Designing a minibinder for cob(I)yrinic acid a,c-diamide adenosyltransferase

The binder covers a largely nonpolar patch of helices and loops on its target, cob(I)yrinic acid a,c-diamide adenosyltransferase. It is a helical minibinder of 68 residues, and every mutation below is made in it. All structures and outcomes here are computed predictions, not measurements.

Target sequence: MTDITLDQALVVLDAARTKADETGVPSTISVLDAGARTVATVRQDGAPLISVDSSLAKARTAVFFQSPTAALVPAVQPGAPLYTLGDATAEQLTFLAGGRPIVDAQGNVIGAVGSGGGTPDQDDVIAQAAAGALNL

Starting binder: SFEEERAIAKAAMILLALYDQEDIEPEELERKVAFFRRNPAAAELLRRAAKNHPDVPVFRLLVERLDS

Predicted complex (target, then binder):
Amino acid sequence: MTDITLDQALVVLDAARTKADETGVPSTISVLDAGARTVATVRQDGAPLISVDSSLAKARTAVFFQSPTAALVPAVQPGAPLYTLGDATAEQLTFLAGGRPIVDAQGNVIGAVGSGGGTPDQDDVIAQAAAGALNL
Amino acid sequence: SFEEERAIAKAAMILLALYDQEDIEPEELERKVAFFRRNPAAAELLRRAAKNHPDVPVFRLLVERLDS
């Protein structure tokens, strides 16, 4: 299992911070490795305190599901196939946009990034820019 | 544990992929049954999904195979 390195996480965080600045959304961005362990978290000045926990939960969710968290949102709605998933899982997951796996050239998930502080679409755009920053 | 949580997440993705399918290849069925037998927490997620979506034929087929 290959884990994202600290140097790679810092590149991811810089891209996330740059995109957050471009959108005008003070954000907290968290990078986890492939085992869902924290590598680094950056809280921008003015980011809501709730975004600290939400950025971590989004990154955890992206690691476990190996999927952008935005793709999971429709699946957990009433009437959808995964509606009761929250009852079956441990805490610290969230089914909100803003989490994305970080994938190497072989398609392996080496970690994930989560972003919180804006609307769901803003958080996803920031996470997408961050997850793509390594050009692997 | 990480492994248990990953198995639950994998089960969720399997169910999402199968949700709109009318059938499943026999070899894939056997692989999915083996996965759910090895992972009781994942099997519980399948049972809940089958109960909540009784019109999804592949969910019903998987539960029937687990119970056989």

Can E5F/A49V out-bind the starting design? Binder Glu5, in helix 1, rests against target Phe64 and Ala90 and hydrogen-bonds to the latter's backbone. Binder Ala49, in helix 3, grazes target Pro81.

Prediction: No, it ties. The phenylalanine meets target Phe64, Thr89 and Glu91, perhaps offsetting the lost hydrogen bond, while the valine adds no contact.

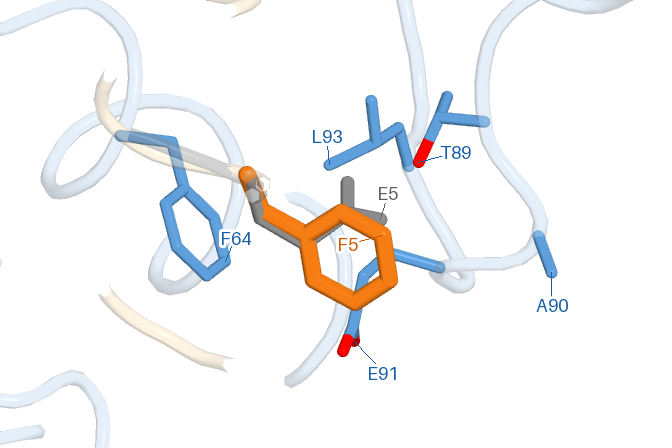
E5F near target Phe64, Thr89 and Ala90, with the old side chain gray, the new one orange and target residues blue. Here and below, any dashes link polar atoms that lie close in one sampled model; the text counts only contacts that most of the models share.

What verdict does A49S earn, where the alanine only brushes target Pro81?

Prediction: Neutral; binding is flat. Serine remains just as marginal, probably too short to reach further.

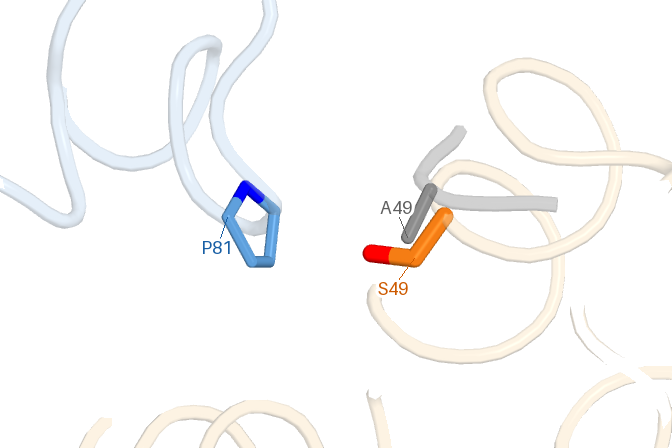
A49S near target Pro81.

Is L16M bad news for binding? This helix 1 leucine lies against target Ala75.

Prediction: Yes, binding suffers. The mutant cannot be placed reliably on the target, so contacts offer no explanation.

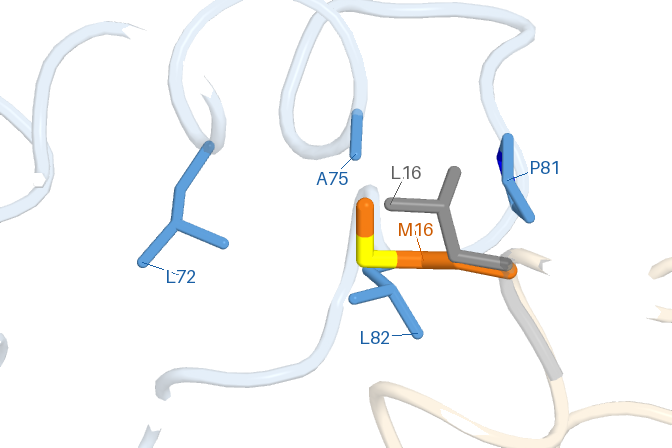
L16M near target Leu72, Ala75, Pro81 and Leu82.

How does binding shift, if at all, with E5M/N52H? Binder Glu5 contacts target Phe64 and Ala90, while binder Asn52, in helix 3, skims target Thr84.

Prediction: It shifts upward, and both mutations are kept. The methionine nestles against target Phe64, Thr89 and Leu93, and the histidine against Tyr83 and Thr84. Binder Phe2 gains target Ala34 and binder Arg48 forms a salt bridge with target Asp87, though binder Arg6 loses its hydrogen bond to target Gln66. Fuller packing at either mutated site could explain the gain.

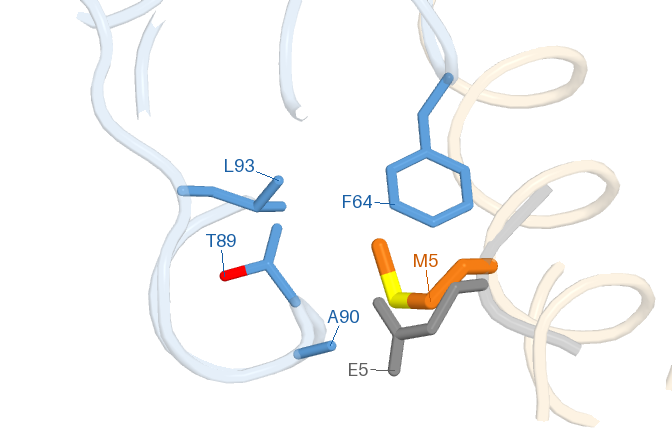
E5M near target Phe64, Thr89, Ala90 and Leu93.

Can A9M/R48T out-bind the best design so far? Binder Ala9, in helix 1, sits against target Phe64 and Phe65. Binder Arg48, in helix 3, contacts target Thr84 and pairs with Asp87.

Prediction: No, it falls far short. No dependable binding arrangement emerges. Methionine may crowd the two rings, but removing the arginine could also matter.

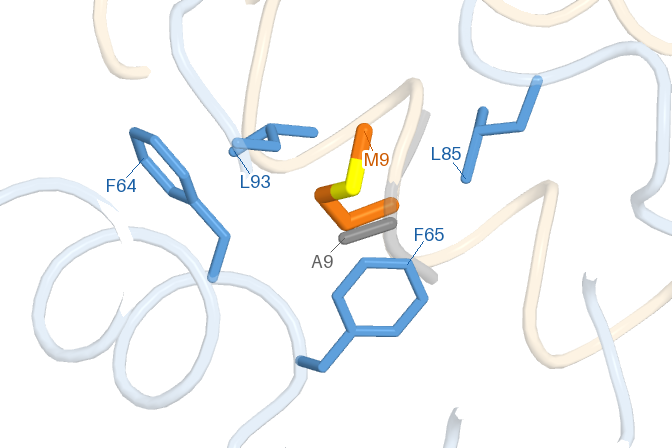
A9M near target Phe64, Phe65, Leu85 and Leu93.

What is the verdict on R31E, at a helix 2 arginine with no lasting target contact?

Prediction: Neutral; binding is flat. Glutamate also stays off the target. The salt bridge from binder Arg48 to target Asp87 disappears, suggesting that it contributes little.

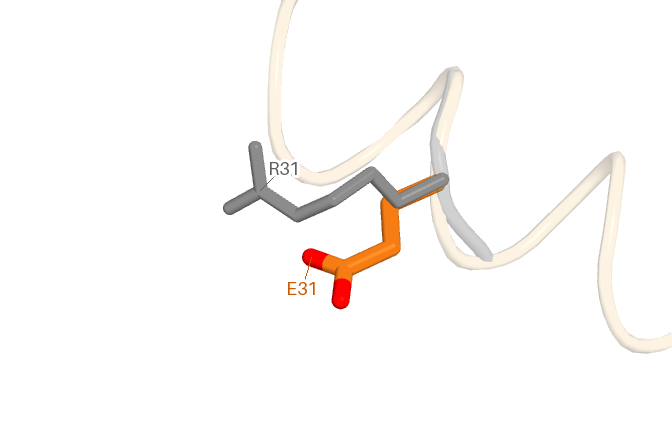
R31E, with no target residue close enough to draw.

Is R6Y/A49N bad news? Binder Arg6, in helix 1, lies along target Phe64 and Gln66 and hydrogen-bonds to the Phe64 backbone. Binder Ala49 grazes target Pro81 and Thr84.

Prediction: Yes, binding suffers badly. The mutant's placement is uncertain. Losing the arginine's hydrogen bond is a plausible cause, though the polar asparagine may share the blame.

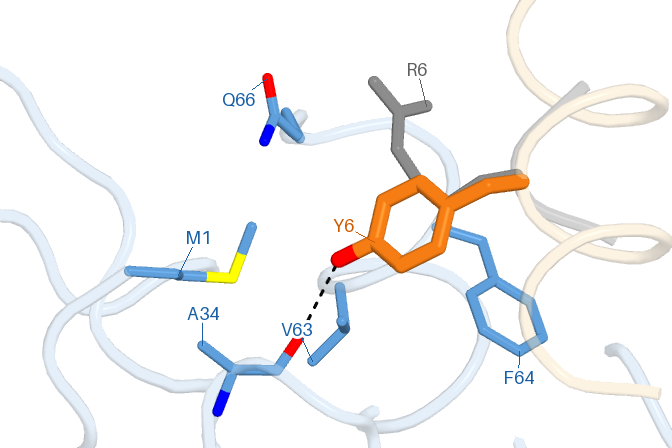
R6Y near target Val63, Phe64 and Gln66.

How does binding respond to L15Y, where the helix 1 leucine scarcely reaches target Leu82?

Prediction: It shifts sharply downward. Tyrosine meets target Pro81 and Leu82 and hydrogen-bonds to the Pro81 backbone, and binder Leu16 gains target Leu82. However, binder Ala12, Arg48 and His52 lose their links to target Leu85, Asp87 and Tyr83, respectively. The bulky ring may win local contacts by unseating the wider interface.

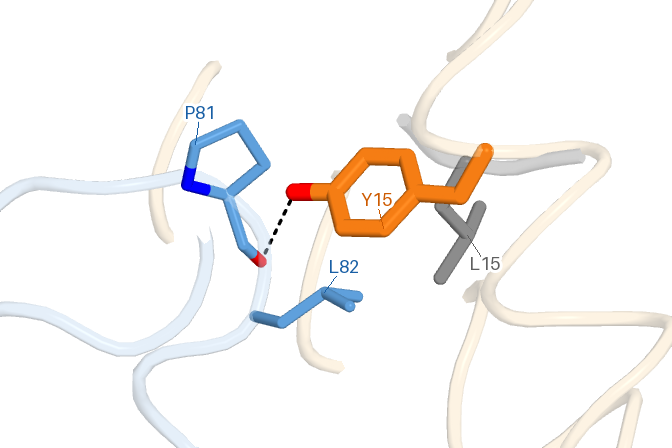
L15Y near target Pro81 and Leu82.

Can A49L out-bind the best design so far, whose alanine just skims target Pro81 and Thr84?

Prediction: Yes, it can, and it is carried forward. The new leucine and binder Leu16 both settle against target Leu82. Binder Arg6 regains its hydrogen bond to target Gln66 and binder His53 adds one to the target's Pro81 backbone, while the salt bridge to target Asp87 goes. Leucine seems to supply nonpolar reach that alanine and serine lack.

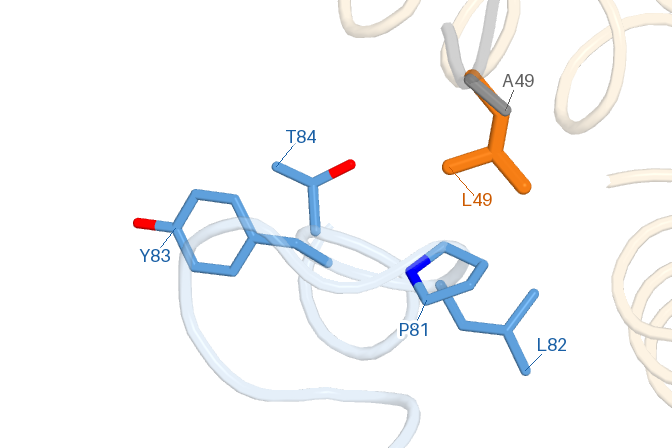
A49L near target Pro81, Leu82, Tyr83 and Thr84.

What verdict does Y19F/F59W earn? Binder Tyr19, in helix 1, rests on target Pro81, while binder Phe59, in helix 4, makes no consistent contact.

Prediction: Favourable; binding goes up, and both mutations stay. Both new rings press on target Pro81, although binder His53 loses its hydrogen bond there. Aromatic faces suit a proline ring, so the tryptophan's added contact may help, but its effect cannot be separated from removing the tyrosine hydroxyl.

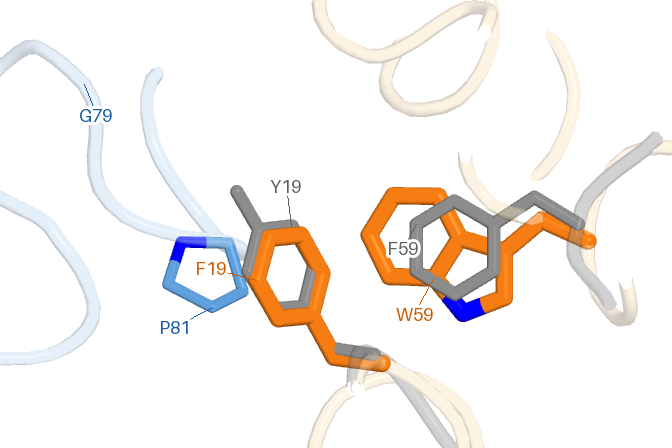
Y19F/F59W near target Gly79 and Pro81.

Is A9S/H52Q bad news? Binder Ala9 touches target Phe64 and Phe65, and binder His52 leans on target Tyr83 and Thr84.

Prediction: Yes, binding suffers. Serine keeps the same neighbours, while glutamine trades packing for hydrogen bonds to target Thr84 and the Tyr83 backbone. The cost could come from burying a hydroxyl against nonpolar rings, losing the histidine's packing, or both.

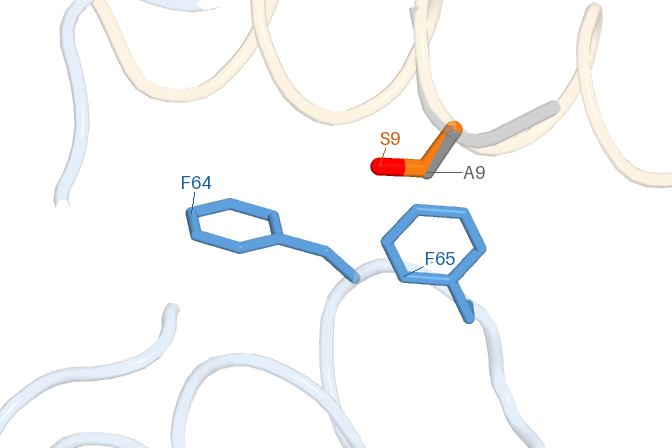
A9S near target Phe64 and Phe65.

How does binding shift, if at all, with M13L? This helix 1 methionine spans target Phe65 and Leu72.

Prediction: It doesn't shift appreciably. Leucine keeps only target Phe65, which suggests that the Leu72 contact is dispensable.

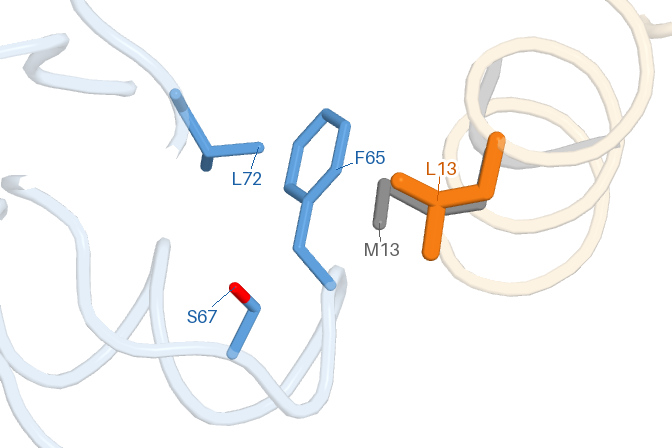
M13L near target Phe65, Ser67 and Leu72.

Can A9N/L49F out-bind the best design so far? Binder Ala9 faces target Phe64 and Phe65, and binder Leu49 rests against target Leu82.

Prediction: No, it falls far short, and its position on the target is unclear. Asparagine may be too large and polar beside the two rings, or phenylalanine too bulky for the leucine's place; neither is tested alone.

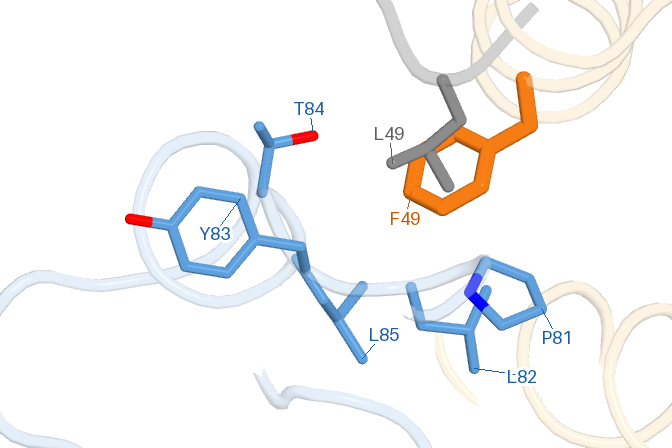
L49F near target Pro81, Leu82, Tyr83, Thr84 and Leu85.

What verdict does A12L earn? This helix 1 alanine tucks against target Leu82 and Leu85.

Prediction: Unfavourable; binding goes down. Leucine adds target Phe65, binder Leu45 gains target Thr89, and binder His53 regains its bond to target Pro81. Yet binder Met5, Met13 and Leu49 lose target Thr89, Leu72 and Leu82, respectively. The larger side chain probably acts as a wedge.

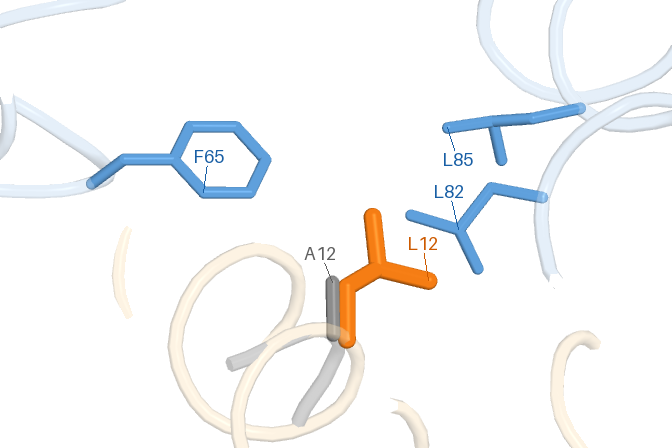
A12L near target Phe65, Leu82 and Leu85.

Is L45M/R48H bad news? In helix 3, binder Leu45 lies against target Leu85, while binder Arg48 now only brushes target Thr84, Asp87 and Ala88.

Prediction: Yes, binding suffers. Both new side chains reach target Ala88, and the histidine hydrogen-bonds to target Thr84. But binder Ala12, Leu16 and His52 lose target Leu85, Leu82 and Tyr83, respectively, and that lost packing likely outweighs the gains.

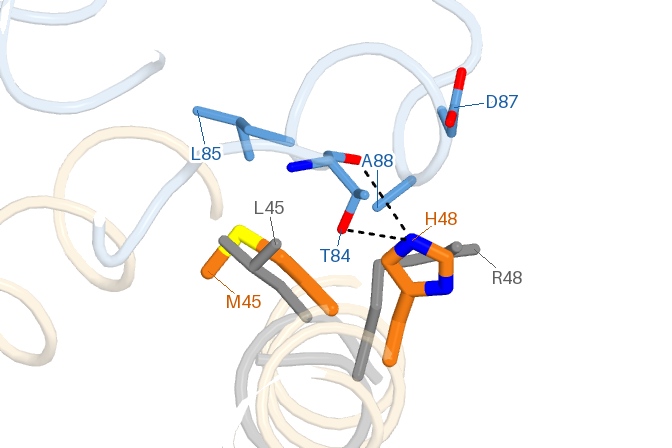
L45M/R48H near target Thr84, Leu85, Asp87 and Ala88.

How does binding shift, if at all, with E3R, at a helix 1 glutamate with no persistent target contact?

Prediction: It doesn't shift. Arginine finds no lasting partner either, which probably explains why reversing the charge matters little.

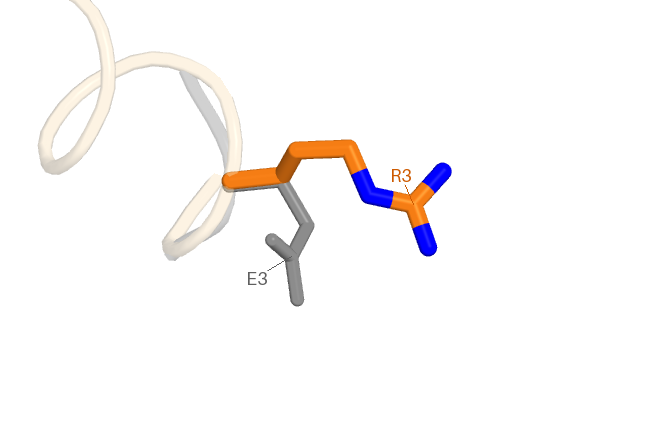
E3R, with no target residue close enough to draw.

The best design overall carries E5M/Y19F/A49L/N52H/F59W. It is predicted to bind far better than the starting design, and its interface is modelled with confidence.

Final binder: SFEEMRAIAKAAMILLALFDQEDIEPEELERKVAFFRRNPAAAELLRRLAKHHPDVPVWRLLVERLDS

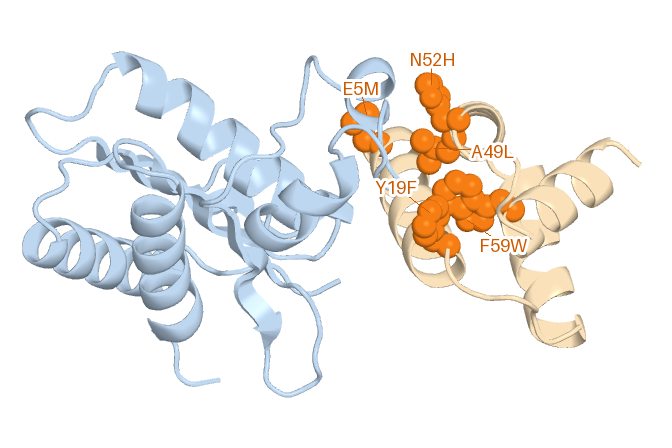
The final complex, with the target pale blue, the binder pale orange and the side chains that differ from the start as orange spheres.

What does this target want from a binder? The predictions favour snug, mostly nonpolar packing on two areas. Around target Phe64 and Phe65, they favour binder Phe2 and Met5, a hydrogen-bonding Arg6, a small Ala9, and methionine or leucine at position 13. Along target Pro81 to Leu85, they favour a small binder Ala12, leucines at positions 16, 45 and 49, and the rings of Phe19, His52, His53 and Trp59. Of the retained mutations, only A49L shows its predicted benefit alone.

The predictions disfavour extra bulk at binder positions 12 and 15 and methionine at 16. Replacing binder Arg6, Ala9, Leu45, Arg48 or His52 also looks risky, though that evidence comes from paired mutations. Charge reversals away from the interface are expected to do little, and new hydrogen bonds appear a poor trade for existing packing.